Designing a nanobody against a DUF4174 protein

The target is a DUF4174 domain-containing protein from Bacteroidota, possibly just one domain of it. The site spans short helical stretches, strands and their connecting loops, and the binder is a 114-residue nanobody.

Target sequence: MNYLKKILFALPLFGALLGSAQDLSKHKWENRLILLITDDENNSTFKSQIVEFRKDLTGLNERKLIIYQVMPGEYKTGLNGETKIKSSRLYKDYKKSDAGFEVVLLGLDGGVKLQQNELLSLEKLYATIDAMPMRRREIERK

Starting nanobody: DVQLQESGGGLVQAGGSLRLSCAASGSIGSNHFMGWWRQAPGKEREFVARINSKGNTFLADSVKGRFTISIDSAENTLALQMNRLKPEDTAVYYCFALNVGAYWGQGTQVTVSS

A model of the two together, with the target as the first chain:
Amino acid sequence: MNYLKKILFALPLFGALLGSAQDLSKHKWENRLILLITDDENNSTFKSQIVEFRKDLTGLNERKLIIYQVMPGEYKTGLNGETKIKSSRLYKDYKKSDAGFEVVLLGLDGGVKLQQNELLSLEKLYATIDAMPMRRREIERK
Amino acid sequence: DVQLQESGGGLVQAGGSLRLSCAASGSIGSNHFMGWWRQAPGKEREFVARINSKGNTFLADSVKGRFTISIDSAENTLALQMNRLKPEDTAVYYCFALNVGAYWGQGTQVTVSS
Repeated sequence: MNYLKKILFALPLFGALLGSAQDLSKHKWENRLILLITDDENNSTFKSQIVEFRKDLTGLNERKLIIYQVMPGEYKTGLNGETKIKSSRLYKDYKKSDAGFEVVLLGLDGGVKLQQNELLSLEKLYATIDAMPMRRREIERK
Repeated sequence: DVQLQESGGGLVQAGGSLRLSCAASGSIGSNHFMGWWRQAPGKEREFVARINSKGNTFLADSVKGRFTISIDSAENTLALQMNRLKPEDTAVYYCFALNVGAYWGQGTQVTVSS
């Protein structure tokens, strides 16, 4: 488990990172991403998170947000979940806890900027994004 | 919600060309991405091409050099120019728009005869 796990851990991490980069690379420097990671679509926090984000679609779009709904064996595109893709890569790459729900914010550079198990309010989301240098530049250009 | 309506599909001989169009509700430039996906019988829907609001494009390897994606802001339409068509390009082609939501058109059939 000790040094062999460290060696194997490095190899799977590299492969997983490469695969994850390919899945999301089309968004780098164009969009911020939210991953709504749930073990079950009926999870109450997941459902509440969808309702929270539906309160201000304009504000989400203005911040260049794209939403993925991520389950262990598939993910769906958009807050409305219209496109289903069979893949476990996003779940494996980004799920960090045993909680039934996690929300992850990825910045324009693809780095994780926020990750939590409880509902992410629009207020906290916007405060986090609006403090970013690239977001301030977007606002100034308007 | 974004409503999408495709046109321009049909029957064409191998080596021929087709131009698909997609009319979008609202300003076409307000979407983060627009693009084309296709689905052949018995296969999963696969990516073809996308264009972002800044005009940057990306195409699948299988169509690179043969297909061109563009936006006509004056007509508020997305286009896919398909050249040197092959029988393998036979599919239903779907227009796609992405903002915080994901939206699909009804699809248009493209059939490439050998």

Residues are numbered sequentially along each chain, without an antibody numbering scheme. At the start, the nanobody's CDR3 loop lies against the target around Asn61, Ile66 and Leu79, while CDR2 meets target Lys26 and Glu30. Every structure and binding effect here is computed rather than measured. Each variant is compared with the parent sequence, meaning the best design up to that point.

1. Is p.Val100Leu, in CDR3, predicted to hold the target more firmly than the parent sequence does? Prediction: No, far less firmly. Val100 nestles among target Leu57, Leu60, Asn61 and Ile67, and its backbone hydrogen-bonds to Asn61 and Leu79. With leucine, no reliable complex emerges. The pocket may be too snug for a longer side chain.

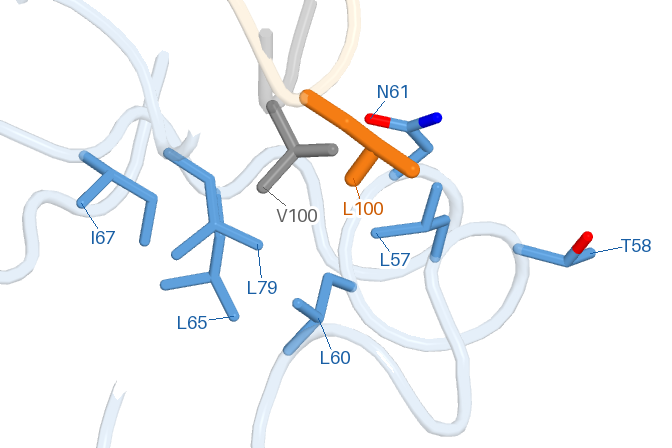
p.Val100Leu overlaid on the parent's pose near target Leu57, Leu60 and Ile67, with the old side chain gray, the new one orange and target residues blue. Throughout, dashed lines are the polar contacts of just the one model drawn; the description keeps to bonds found in a majority of the models.

2. Which way does predicted affinity move with p.Arg50Lys + p.Asn99Gln + p.Tyr103Leu? Prediction: Sharply downward. In the parent, CDR2's Arg50 rests on target Lys26, while in CDR3 Asn99 meets target Asn61 and Tyr103 grazes Asn80. The variant has no dependable pose, and the blame cannot be divided among its changes.

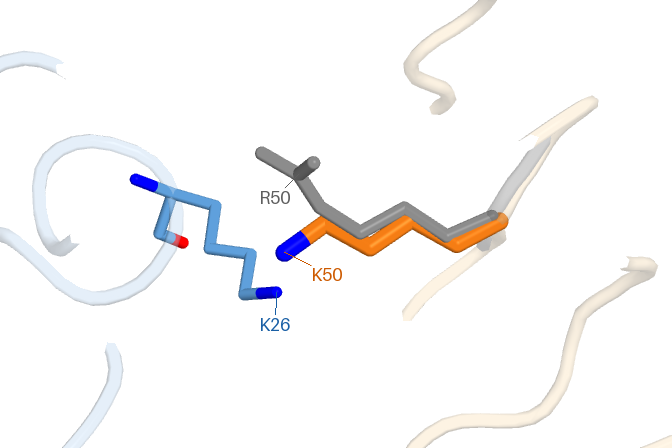
p.Arg50Lys overlaid on the parent's pose beside target Lys26.

3. Does p.Phe33Asn + p.Leu98Gln + p.Val100Tyr make a weaker binder in the model? Prediction: Yes, much weaker. CDR1's Phe33 had covered target His27 and Ile66, and CDR3's Leu98 had touched Ile66 and Thr77. Both become polar while a large ring replaces Val100. Lost hydrophobic contact or crowding could explain why no convincing complex forms.

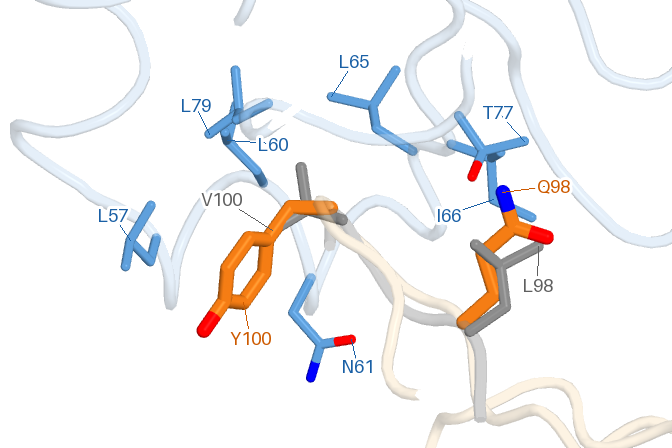
p.Val100Tyr and p.Leu98Gln with target Leu60, Ile66, Thr77 and Leu79.

4. Tell me whether p.Asn52Tyr + p.Phe96Ile is expected to bind better or worse than the parent sequence. Prediction: Much worse. CDR2's Asn52 had hydrogen-bonded to target Glu30, while CDR3's Phe96 only skimmed Thr83. The variant's placement is uncertain. Tyrosine may be too long to keep that bond, but neither change is tested alone.

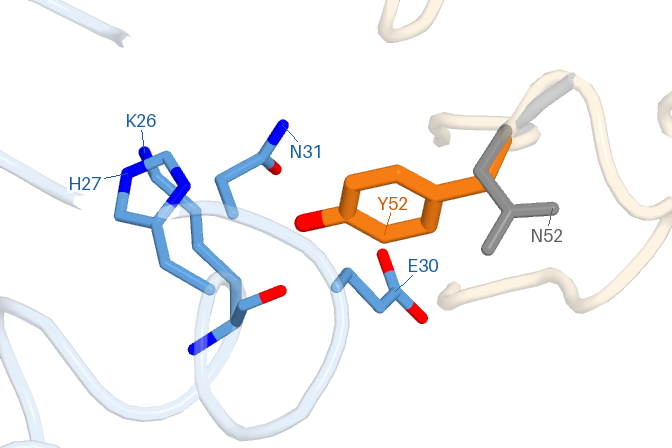
p.Asn52Tyr overlaid on the parent's pose near target Lys26, His27 and Glu30.

5. Relative to the parent sequence, is p.Phe58Tyr + p.Leu98Asp + p.Gly101Leu modelled as tighter or looser? Prediction: Far tighter. In CDR2, Phe58 made no lasting contact, but Tyr58 lies against target Lys26 and hydrogen-bonds to Ser25, plausibly through its added hydroxyl. In CDR3, Leu101 covers target Leu79 and Asn80, which glycine only brushed, and Asp98 keeps target Ile66 but lets go of Thr77. Framework residues Trp37, Glu44 and Phe47 now reach target Ile85, Lys86 and Lys26, respectively, although Val100 loses its bond to Asn61. The three changes share the credit and enter the parent sequence.

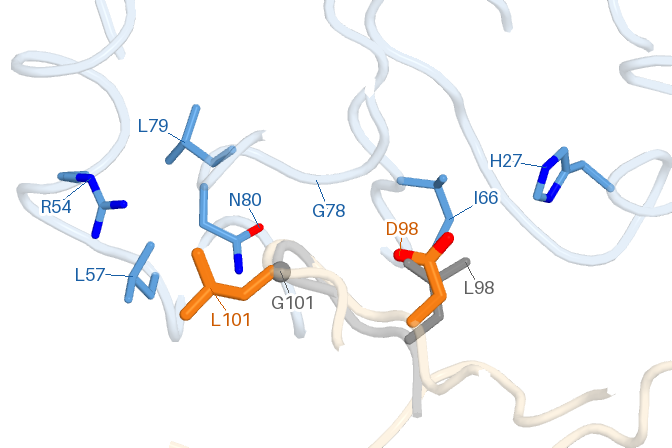
p.Gly101Leu and p.Leu98Asp with target Ile66, Leu79 and Asn80.

6. True or false: p.Phe96Leu + p.Val100Gln would cost predicted binding. Prediction: True, a great deal is lost. Phe96 had been resting on target Thr77, and Val100 on Leu60, Asn61 and Leu79. No trustworthy pose remains. A polar amide probably suits that oily pocket poorly, though the smaller residue at 96 may also matter.

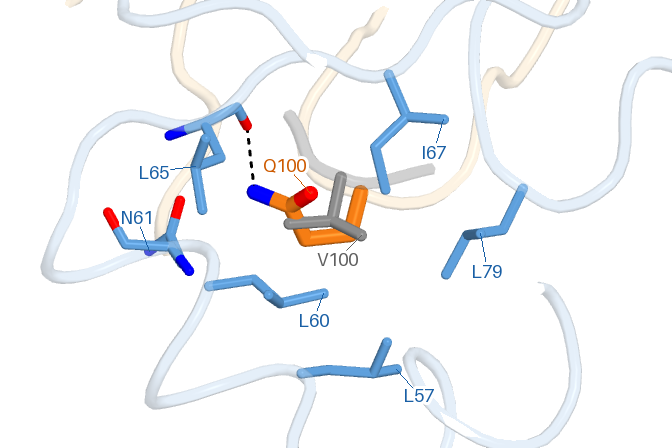
p.Val100Gln among target Leu57, Leu60, Ile67 and Leu79.

7. I'm curious: does p.Ser30Tyr, in CDR1, leave the modelled target bound more firmly? Prediction: No, less firmly. Ser30 grazes target Asn61, whereas tyrosine finds no consistent partner. Binder Val100 regains its bond to Asn61, but Phe96 and framework Trp104 lose contacts with target Thr77, and Trp104 also leaves Ile85. The binder may have shifted unfavorably.

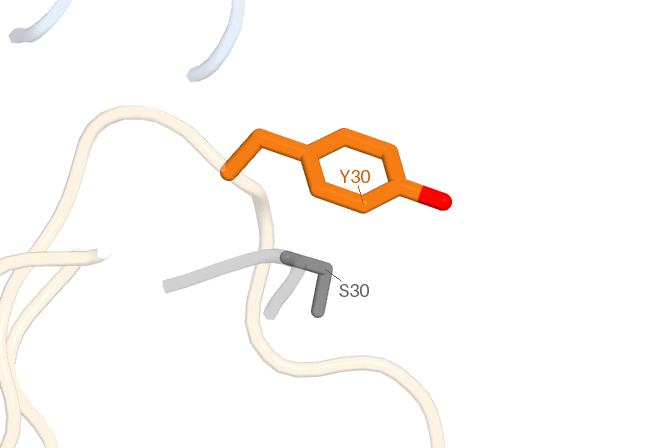
p.Ser30Tyr with the parent overlaid on the variant's pose and no target residue near enough to draw.

8. In which direction does p.Val100Ile move the computed affinity? Prediction: Downward. Isoleucine keeps valine's contacts, adds target Leu57, Leu65 and Ile67, and restores the backbone bond to Asn61, yet binder Trp104 slips off target Ile85. Touching more residues need not mean fitting better, and even one extra carbon may be too much here.

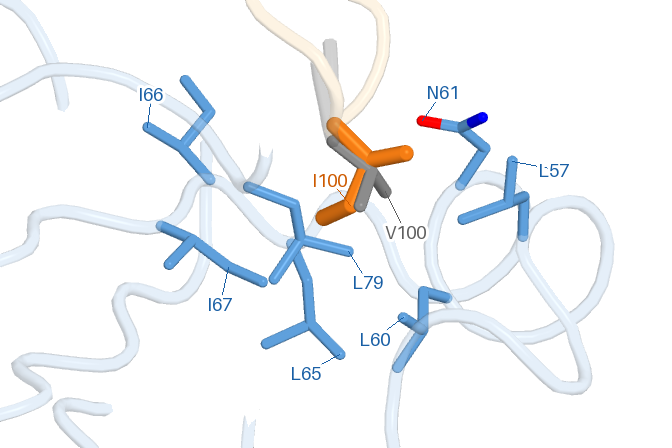
p.Val100Ile among target Leu57, Leu60, Leu65 and Ile67.

9. Is p.Ala102Glu, in CDR3, expected to weaken binding? Prediction: Yes, greatly. Ala102 sits against target Thr77, with its backbone hydrogen-bonded to Asn80. Glutamate leaves the complex without a credible arrangement, suggesting that this close approach cannot accommodate its length or charge.

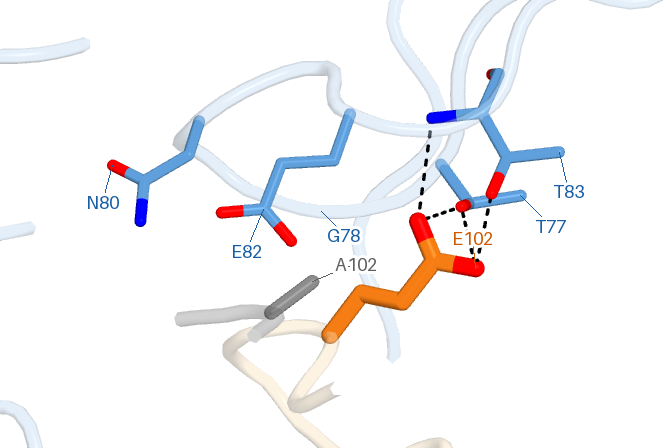
p.Ala102Glu beside target Thr77, Asn80 and Glu82.

10. Tell me whether p.His32Tyr, in CDR1, improves or worsens predicted binding. Prediction: It improves it. His32 touches target Asn61, Lys64 and Ile66 and hydrogen-bonds to Asn61 and the Leu65 backbone, while Tyr32 keeps no regular contact. However, the backbones of binder Asn31 and Asn99 now bond to target Asn61, and Val100 reaches Ile67. The benefit seems indirect, perhaps from better-seated loops. Tyr32 is carried forward.

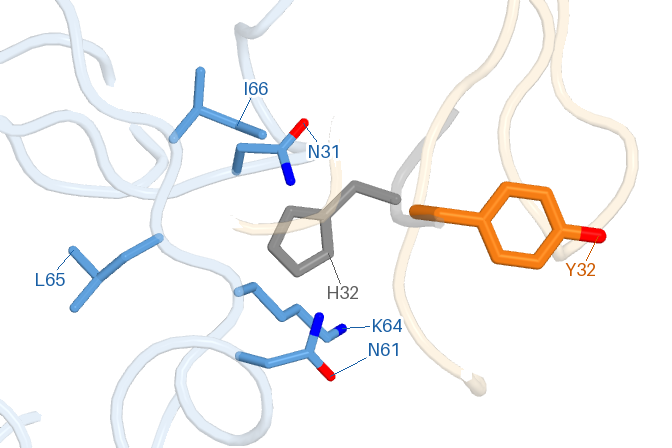
p.His32Tyr near target Asn61, Lys64, Leu65 and Ile66.

11. Is the p.Tyr58Glu variant a tighter or looser binder in the model? Prediction: Far looser. Tyr58 lies on target Ser25 and Lys26 and hydrogen-bonds to the serine. Glutamate hardly reaches Lys26 despite their opposite charges, and the newly gained contacts with target Asn61 and Ile67 vanish. This spot appears to value a ring and hydroxyl over charge.

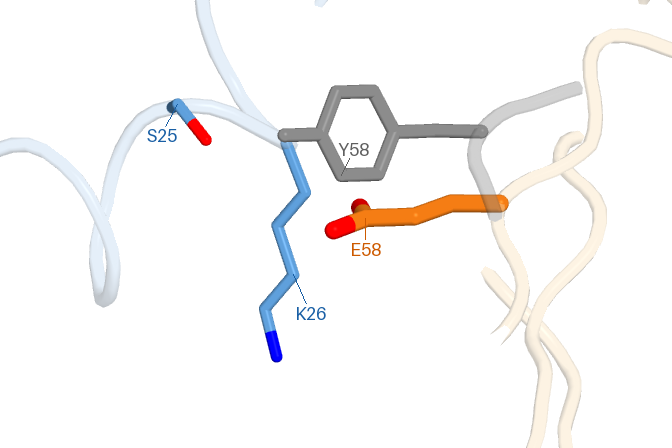
p.Tyr58Glu beside target Ser25 and Lys26.

12. True or false: p.Tyr58Gly + p.Leu101Tyr would reduce predicted binding. Prediction: True, by a wide margin. Glycine gives up target Ser25 and Lys26, and binder Val100 loses Ile67. Tyr101 touches target Leu57, Leu79 and Asn80 just as leucine did. Losing Tyr58 is the likelier cause, given variant 11, although the changes are not separated.

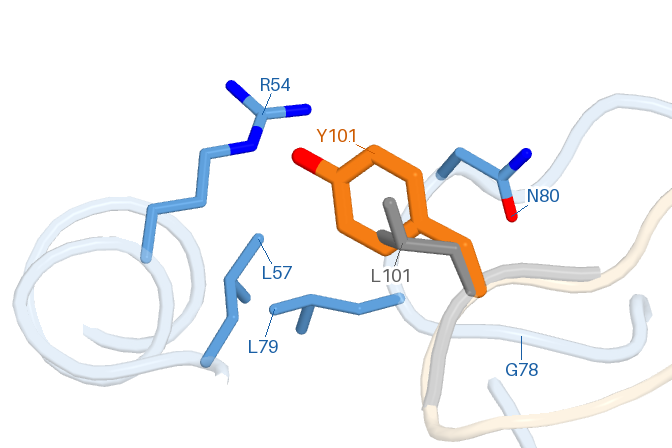
p.Leu101Tyr with target Leu57, Leu79 and Asn80.

13. Would p.Ser53Pro + p.Asn56Arg, both in CDR2, give a firmer predicted hold than the parent sequence? Prediction: Yes, firmer. Asn56 only brushed target Glu30, but Arg56 forms a salt bridge with it. Binder Phe33 moves from target His27 to Glu30 and Asn31, and Arg50 gains a hydrogen bond to His27. Neither serine nor proline at 53 steadily touches the target. The charge pair is an appealing explanation, but proline may also stiffen the loop. Both changes are kept.

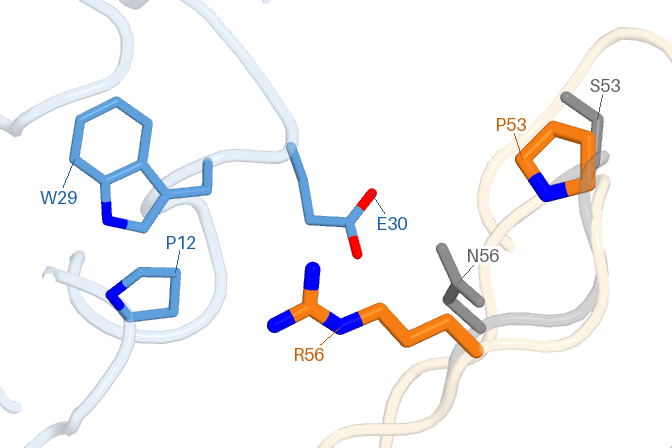
p.Asn56Arg and p.Ser53Pro near target Trp29 and Glu30.

14. Where does predicted affinity go with p.Phe96Trp? Prediction: Steeply downward. Both rings merely skim target Thr77, so local contacts do not explain it. Farther away, binder Arg50 trades its packing on target Lys26 and bonds to His27 and Asn31 for a salt bridge with Glu30. The larger ring may disturb the binder's seating.

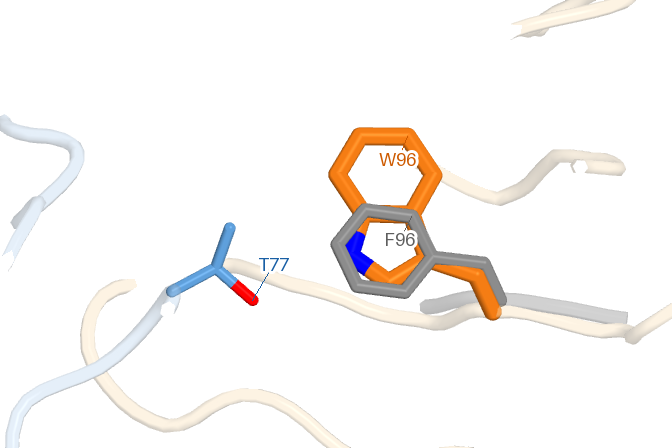
p.Phe96Trp beside target Thr77.

15. Does p.Arg50Leu + p.Asn52Leu + p.Asp98Ser weaken the modelled binding? Prediction: Yes, severely. The leucines still touch target Lys26 and Glu30, but their side chains cannot hydrogen-bond. Gone are Arg50's bonds to target His27, Asn31 and the Lys26 backbone, and Asn52's bond to Glu30. Ser98 also makes only glancing contact with target Ile66. The lost polar network is a plausible cause, though no change is isolated.

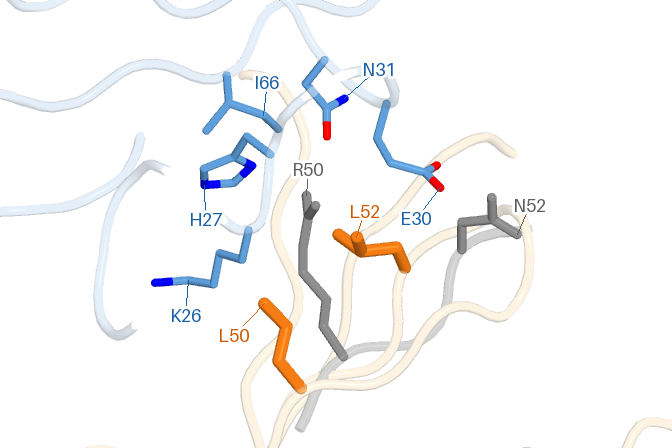
p.Arg50Leu and p.Asn52Leu with target Lys26, His27, Glu30 and Asn31.

The best design overall is variant 13, which carries p.His32Tyr + p.Ser53Pro + p.Asn56Arg + p.Phe58Tyr + p.Leu98Asp + p.Gly101Leu. It is predicted to bind far better than the start, with a confidently modelled interface.

Final nanobody: DVQLQESGGGLVQAGGSLRLSCAASGSIGSNYFMGWWRQAPGKEREFVARINPKGRTYLADSVKGRFTISIDSAENTLALQMNRLKPEDTAVYYCFADNVLAYWGQGTQVTVSS

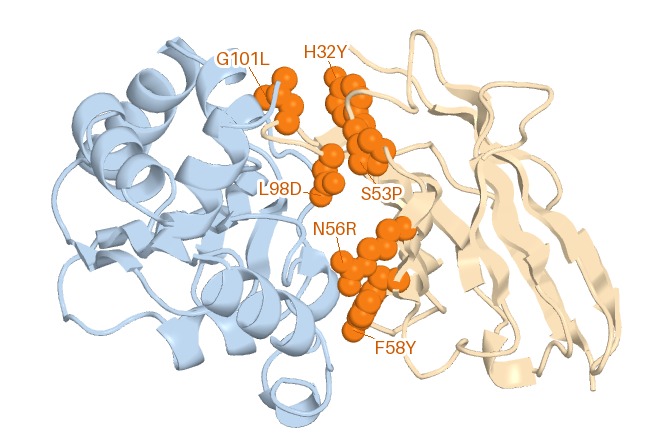
The whole final complex, with the target pale blue, the binder pale orange and side chains that differ from the start as orange spheres.

The predictions favor a binder that grips two chemically different patches. For the hydrophobic pocket of target Leu57, Leu60, Ile67 and Leu79, they favor compact Val100, its backbone bonded to target Asn61 and Leu79, followed by Leu101 and a small Ala102. For the polar patch from target Ser25 to Asn31, they favor the ring and hydroxyl of Tyr58, with hydrogen-bond donors Arg50 and Asn52 and a positive Arg56 facing target Glu30. The evidence for positions 50, 52, 56 and 101 comes only from combined changes. Binder Phe33, Asp98 and the framework aromatics Trp37, Phe47 and Trp104 extend the contact, and Tyr32 appears to help indirectly.

The predictions argue against enlarging Val100, placing glutamate at 58 or 102, tyrosine at 30 or tryptophan at 96, and, less certainly, replacing CDR2's hydrogen-bond donors with purely hydrophobic side chains.